A phenylalanine on one helix of the target, a TusA family sulfurtransferase from a Candidatus Bathyarchaeota archaeon, sits among tyrosines and an arginine, offering a binder flat rings beside a positive charge. The binder is a nanobody, and both chains are numbered sequentially. All structures and changes in binding here come from computation, not measurement.

Target: MSSEISSKPHVIDVRGYSCPYPQYFTMRALRTLREDEVLEILLDNLPSLEIVQDYARKHGCKSVSAEKIGDNVWKITIRK

Starting nanobody: QVQLVESGGGLVQAGDSLTLSCAASGRISDDYVMGWFRQHPGKEREFVASIFWDDDIPYYADSVKGRFTISRDDVKNMVYLQMNSLKPEDTAVYYCAALSGSGLFTSRDYYDYWGQGTQVTVSS

This is the structural model for those sequences.
């Protein structure tokens, strides 16, 4: 199979990382994504939740949302 | 283009430490991501750790955080994986890999170059 189209979101787990690493890893991941690909980011602190979303909005992503998925666990979903 | 050769695997007991080495033959460009993956029998390769060559920043899978350390020596073209506090579930073939193009650094599908693997066995 020489080519493959993936519709599944890409996931990075940045729980346990302190500022500025959640934003850093988000930046590195977004730089490599193609248009319309989806990135999901798992976070465990509130300051990074806002910083990562603001970063994605400022860098032209088509959609950015966040949801709490567990006790002290948030998931940010970004579509490039 | 780069060729990768892993070494340092072996049989150890739970709680032991072990260091894996990956020698690269060829230039590792600043925009490469170097990584370690592992494969349990009958399973697909899973991400362990990566290091961005340009700024030396590592990223770890949750299962190894605090126990494993990835590092590099860009003069010797070496990548290392220091494994501490080894557990039986760390038993796997460990692969060194390089991501030279576009792609997510935690996804094995984007890594272009792979070593042959080195076996790590942790007995209880």
């Amino acid at each position: 199979m020489s080519s493959e189209i993936s519709s599944k979101p890409h996931v990075i787990d940045v729980r346990g990382y302190s500022c500025p690493y959640p934003q850093y890893f988000t930046m590195r991941a977004l730089r490599t994504l193609r248009e319309d690909e989806v990135l999901e980011i798992l976070l465990d602190n509130l300051p990074s939740l806002e910083i990562v979303q603001d970063y994605a909005r400022k860098h032209g992503c088509k959609s950015v949302s966040a949801e709490k998925i567990g006790d002290n666990v948030w998931k940010i979903t970004i579509r490039k | 283009q780069v060729q990768l050769v892993e070494s340092g695997g072996g049989l150890v007991q739970a709680g032991d430490s072990l260091t894996l080495s990956c020698a690269a033959s060829g230039r590792i460009s600043d925009d490469y991501v170097m990584g370690w993956f592992r494969q349990h029998p009958g399973k697909e390769r899973e991400f362990v750790a990566s290091i961005f060559w340009d700024d030396d920043i590592p990223y770890y899978a949750d299962s190894v955080k605090g126990r494993f350390t990835i590092s590099r020596d860009d003069v010797k073209n070496m990548v290392y994986l220091q494994m501490n506090s080894l557990k039986p579930e760390d038993t796997a073939v460990y692969y060194c890999a390089a991501l030279s193009g576009s792609g997510l650094f935690t996804s094995r599908d984007y890594y272009d170059y792979w070593g042959q693997g080195t076996q790590v066995t942790v007995s209880s």

At the outset, the binder's Phe52, Ile57, Tyr59 and Phe105 surround that phenylalanine, the target's Phe25. The binder's Asp54 and Asp55 pair with the target's Arg28.

## Trial 1: position 105

Versus the starting design, the variant taking phenylalanine 105 to tryptophan is predicted to be the stronger binder. This CDR3 residue keeps its contacts with the target's Phe25, Arg28 and Ala29 and now reaches Ile12 on a strand. The larger ring probably covers more nonpolar surface, outweighing a lost hydrogen bond from the binder's Gly103 to the target's Thr32. Trp105 enters the baseline, the best design so far.

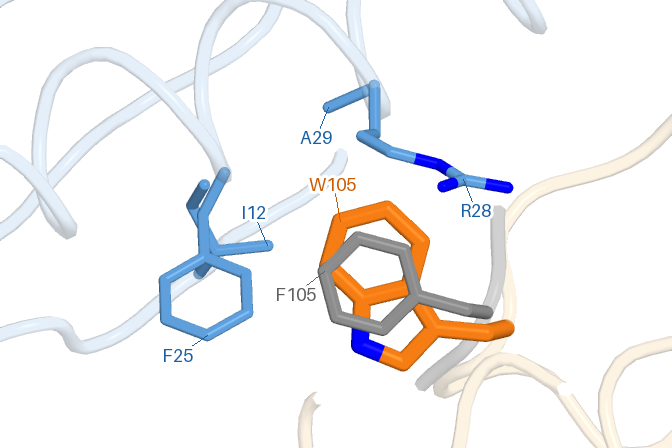
Phenylalanine 105 (gray) to tryptophan (orange), with the target's Ile12, Phe25, Arg28 and Ala29 (blue). Each close-up shows one of several predicted models, with close polar atoms joined by dashes; a bond that most other predictions lack is treated as absent in the text.

## Trial 2: position 103

As a variant of the baseline, glycine 103 to threonine is a weaker binder in the prediction. Glycine only grazes the target's Thr32, whereas threonine rests against Arg28, Ala29 and Thr32 and hydrogen-bonds to the latter two. These added contacts do not explain the decline; CDR3 may need glycine's backbone freedom. Glycine stays.

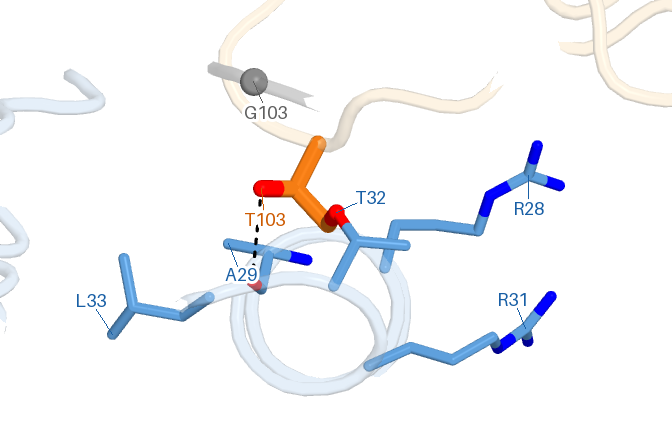
Glycine 103 to threonine beside the target's Arg28, Ala29 and Thr32, with the old binder laid onto the new pose.

## Trial 3: positions 55, 57 and 104

If aspartate 55 to alanine, isoleucine 57 to phenylalanine and leucine 104 to alanine are engineered together, the target is expected to find the binder a far looser partner. No reliable pose emerges. The substitutions remove Asp55's bonds to the target's Tyr24 and Arg28, add bulk beside Tyr21, and shorten the side chain covering His10 and Ala29. Any could be responsible, and none is kept.

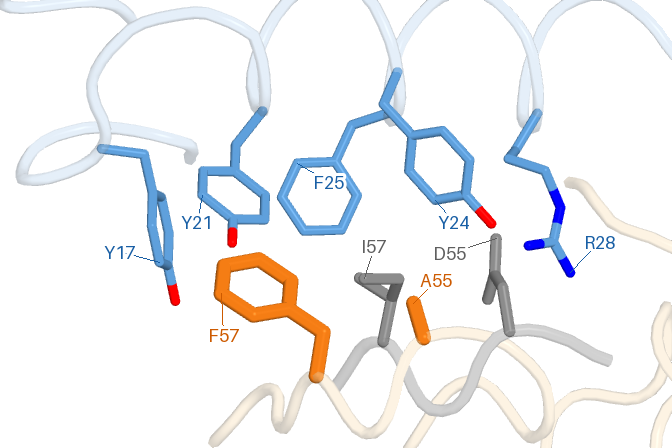
Isoleucine 57 to phenylalanine and aspartate 55 to alanine, with the target's Tyr21, Tyr24, Phe25 and Arg28.

## Trial 4: position 105

Following tryptophan 105 to tyrosine, the modelled complex is much less stable, and its geometry is uncertain. Since both phenylalanine and tryptophan fit here, an aromatic ring is evidently not enough. Tyrosine may push its hydroxyl into the nonpolar patch around the target's Ile12 and Ala29 without a partner. Tryptophan remains.

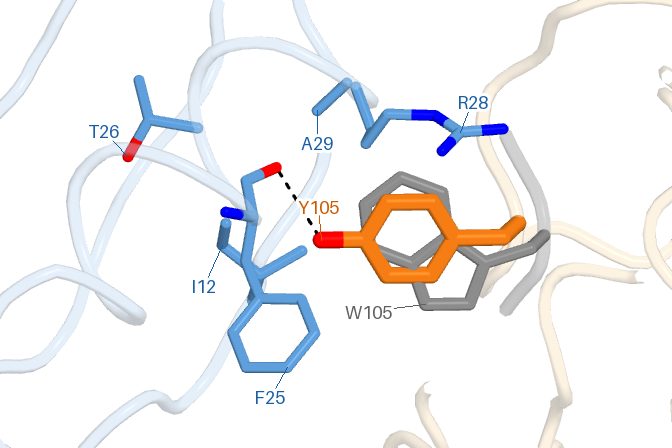
Tryptophan 105 to tyrosine, with the target's Ile12, Phe25, Arg28 and Ala29.

## Trial 5: position 52

As far as predicted binding goes, phenylalanine 52 to isoleucine is highly detrimental. The CDR2 ring lies against the target's Tyr24, Phe25 and Arg28, while the variant cannot be placed with confidence. A shorter, branched side chain probably cannot replace that flat surface. The baseline stands.

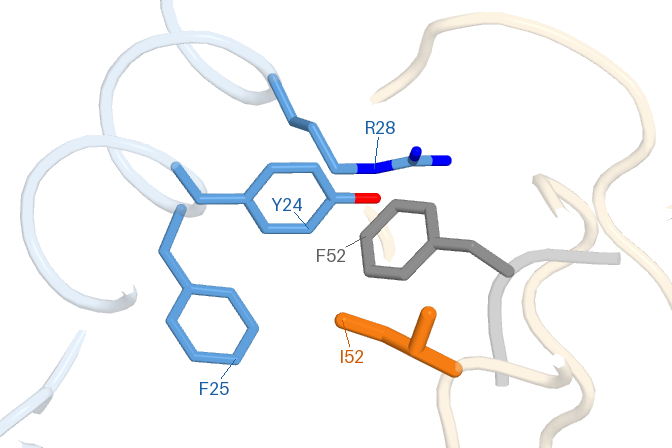
Phenylalanine 52 to isoleucine, with the target's Tyr24, Phe25 and Arg28.

## Trial 6: positions 52, 58 and 105

Versus the baseline, the variant combining phenylalanine 52 to alanine, proline 58 to serine and tryptophan 105 to glutamine is predicted to be much the weaker binder. It has no dependable pose. Losing two rings that contact the target's Phe25 and Arg28 is a likely cause, though the peripheral proline's share cannot be separated. All three are discarded.

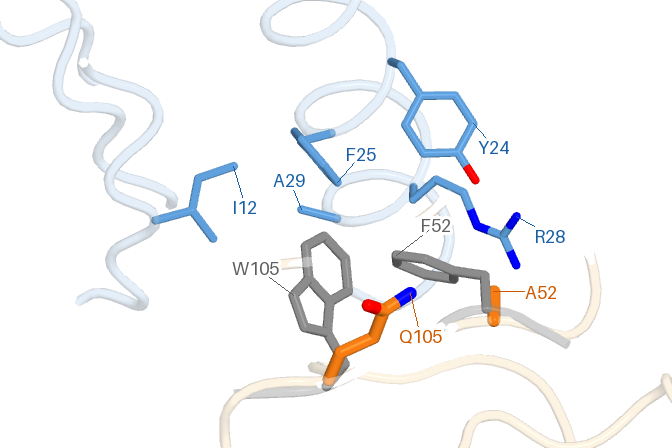
Tryptophan 105 to glutamine and phenylalanine 52 to alanine, laid onto the earlier pose, with the target's Ile12, Tyr24, Phe25 and Arg28.

## Trial 7: position 102

As a variant of the baseline, serine 102 to arginine is computed to bind the target more strongly. Serine scarcely reaches the target's Thr32. Arginine leans on it and hydrogen-bonds to the backbone of Arg31, Thr32 and Leu33, where the helix ends. Exposed carbonyls at a helix end suit a positive donor, which may offset repulsion from the target's nearby Lys80. The binder's Leu104 also gains contact with the target's Ile12. Arg102 is carried forward.

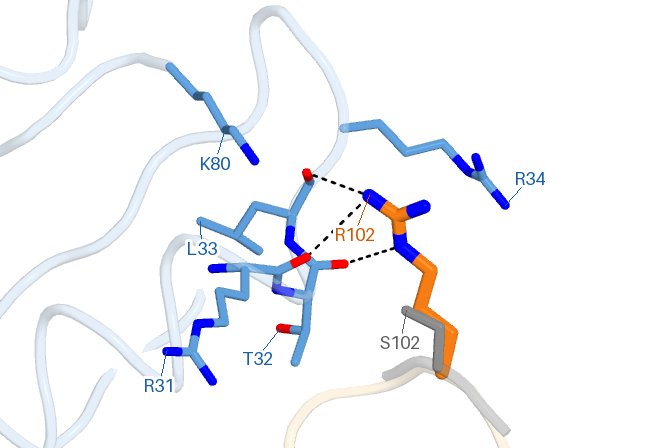
Serine 102 to arginine, with the target's Arg31, Thr32, Leu33 and Lys80.

## Trial 8: position 57

If isoleucine 57 to threonine is introduced, the target should find the binder an essentially unchanged partner, by prediction. Both side chains touch the target's Tyr21, Tyr24 and Phe25. Their shared branching near the backbone may matter more than being wholly nonpolar. The baseline keeps isoleucine.

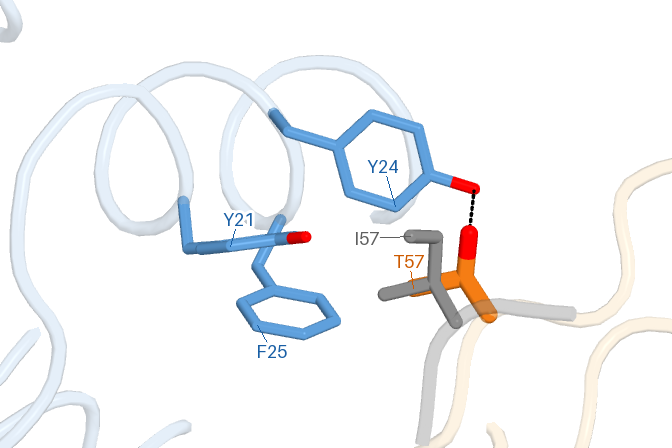
Isoleucine 57 to threonine, with the target's Tyr21, Tyr24 and Phe25.

## Trial 9: position 58

Following proline 58 to aspartate, the complex is predicted to be less stable. Either residue merely brushes the target's Tyr17 and Phe25, but the binder's Asp55 stops packing against the target's Tyr24. Proline may therefore act indirectly, by holding CDR2 in shape, and it is retained.

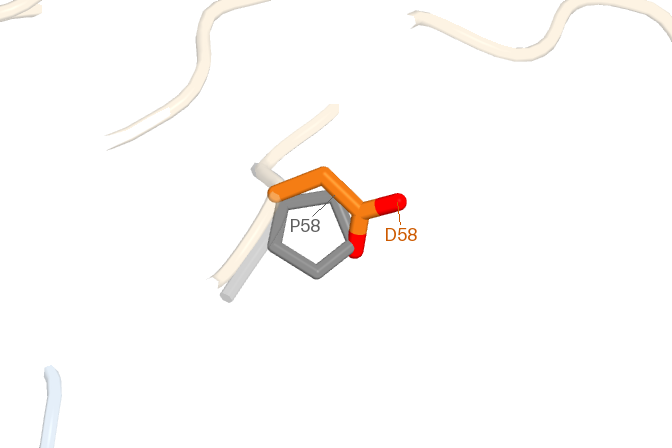
Proline 58 to aspartate, with no target residue near enough to be drawn.

## Trial 10: positions 32, 34 and 104

For computed binding, the combination of tyrosine 32 to aspartate, methionine 34 to leucine and leucine 104 to isoleucine is beneficial. The two CDR1 positions make no lasting target contact before or after, and Ile104 covers the target's His10, Ile12 and Ala29 as leucine does.

The differences lie nearby. The binder's Asp31 gains a backbone hydrogen bond to the target's Arg28 and a salt bridge with Arg31, while Arg102 shifts toward the target's Arg34 and Glu37, pairing with the latter. CDR1 may have settled differently, but no single substitution can be credited. All three join the baseline.

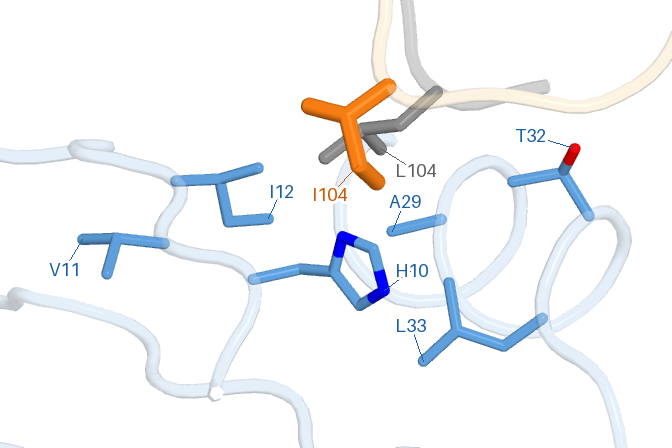
Leucine 104 to isoleucine, with the target's His10, Ile12 and Ala29.

## Trial 11: positions 57, 102 and 105

Versus the baseline, the variant with isoleucine 57 to leucine, arginine 102 to serine and tryptophan 105 to phenylalanine is expected to bind far more weakly. Its placement is unresolved. Two substitutions undo earlier gains, removing the side chains that reach the target's Glu37 and Ile12. Leucine may also sit poorly against Tyr21 and Tyr24, but it is not tested alone. The baseline is unchanged.

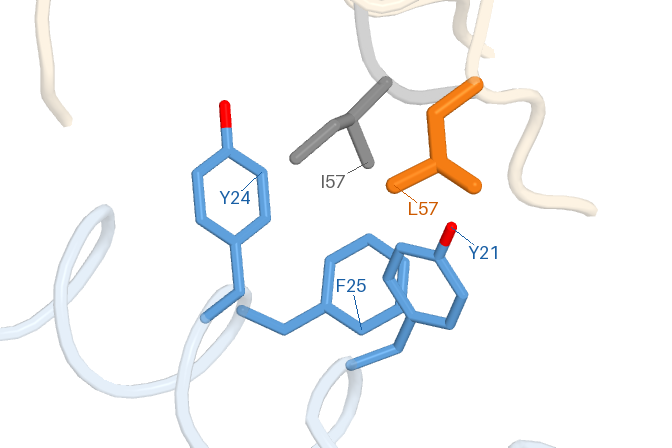
Isoleucine 57 to leucine, with the target's Tyr21, Tyr24 and Phe25.

## Trial 12: position 54

As a variant of the baseline, aspartate 54 to glutamate is modelled as a roughly equally effective binder. The longer acid loses the salt bridge with the target's Arg28, as does the binder's Asp55. These pairs may contribute little on balance, perhaps because water competes for them. Aspartate stays.

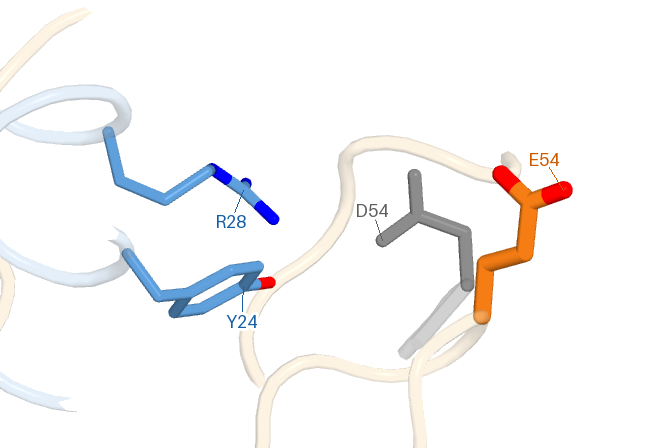
Aspartate 54 to glutamate, with the target's Tyr24 and Arg28.

## Trial 13: position 104

If isoleucine 104 to phenylalanine is built in, the target is predicted to find the binder a looser partner. The ring keeps the target's His10 and Ala29 but exchanges Ile12 for Thr32 and Leu33, and the binder's Asp55 loses its salt bridge. The ring may be too bulky to settle between helix and strand. Isoleucine is kept.

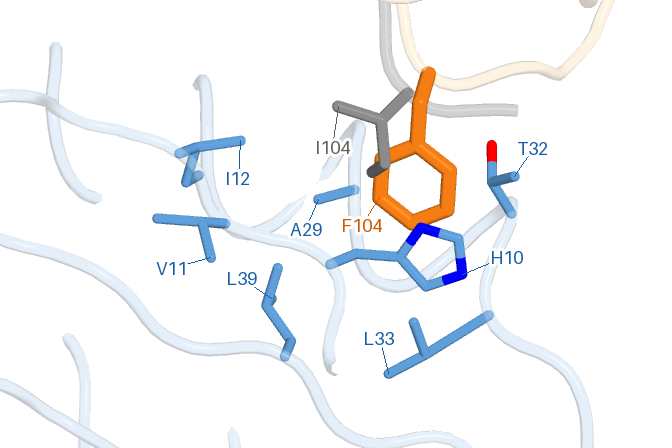
Isoleucine 104 to phenylalanine, with the target's His10, Ile12, Ala29, Thr32 and Leu33.

## Trial 14: position 52

Following phenylalanine 52 to leucine, the computed complex is far less stable and lacks a trustworthy pose. Leucine fares as isoleucine does, suggesting that the target's Tyr24, Phe25 and Arg28 call for a ring and that hydrophobicity alone is insufficient. Phenylalanine remains.

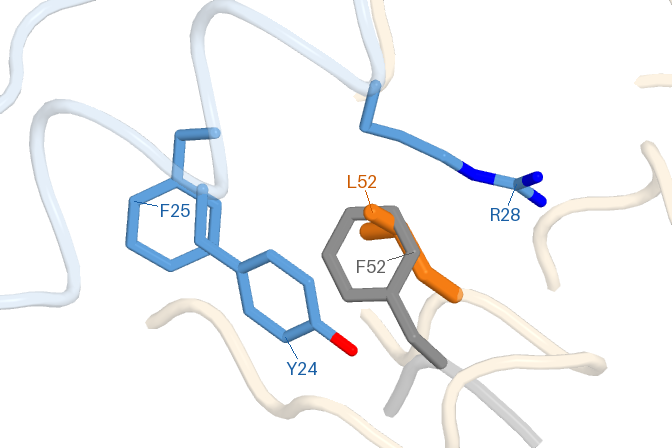
Phenylalanine 52 to leucine, with the target's Tyr24, Phe25 and Arg28.

## Trial 15: positions 55, 57 and 110

Where predicted binding is concerned, aspartate 55 to glutamate, isoleucine 57 to alanine and tyrosine 110 to phenylalanine are together strongly detrimental. Glu55 still touches the target's Tyr24 but forms neither the hydrogen bond to it, which Asp54 takes over, nor the salt bridge with Arg28. Ala57 falls short of the target's Phe25, and position 110 in CDR3 only skims His10 either way. The CDR2 losses are the likelier cause, though neither is isolated. None is adopted.

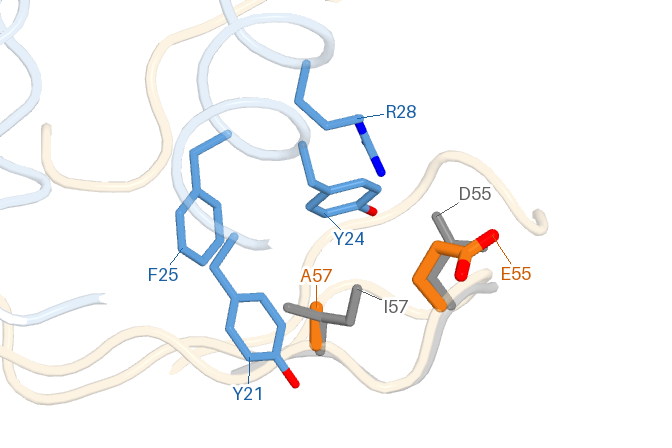
Isoleucine 57 to alanine and aspartate 55 to glutamate, with the target's Tyr21, Tyr24, Phe25 and Arg28.

## Trial 16: position 103

Versus the baseline, the glycine 103 to serine variant is predicted to be a much weaker binder. The backbone hydrogen bond to the target's Thr32 survives, but the binder's Asp31 loses its bond to Arg28, a modest change for so large a decline. As with threonine, a side chain may strain the loop. Glycine is retained.

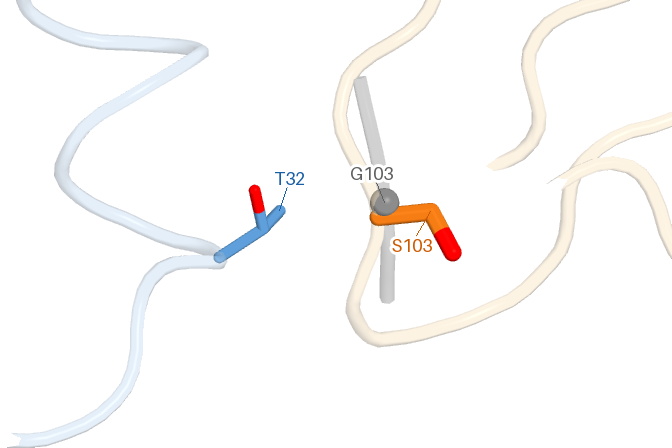
Glycine 103 to serine, with the target's Thr32.

## What the target wants

The best design is the baseline from trial 10, carrying Asp32, Leu34, Arg102, Ile104 and Trp105. It is predicted to bind far better than the start, with a confidently modelled interface.

Final nanobody: QVQLVESGGGLVQAGDSLTLSCAASGRISDDDVLGWFRQHPGKEREFVASIFWDDDIPYYADSVKGRFTISRDDVKNMVYLQMNSLKPEDTAVYYCAALSGRGIWTSRDYYDYWGQGTQVTVSS

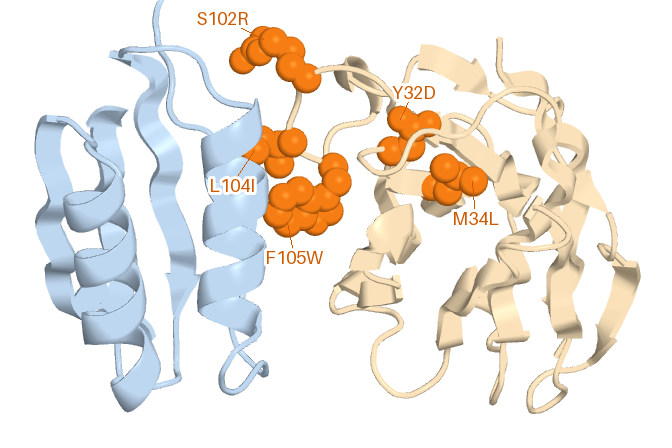
The final complex, with the target pale blue, the binder pale orange and the side chains that differ from the start as orange spheres.

The predictions favor two rings against the target's Phe25 and Arg28: phenylalanine at binder position 52 and tryptophan at 105. Beside them, they favor isoleucine or threonine at 57, an aliphatic side chain at 104 that reaches the target's Ile12, and arginine at 102 by the helix end. Gly103 and Pro58 appear to serve loop shape. Position 54 accepts either acid, whereas Asp55 is only varied in combination and the contacts of Tyr59 go untested.

The substitutions to avoid, on these predictions, are leucine or isoleucine at 52, tyrosine at 105, phenylalanine at 104, aspartate at 58, and serine or threonine at 103.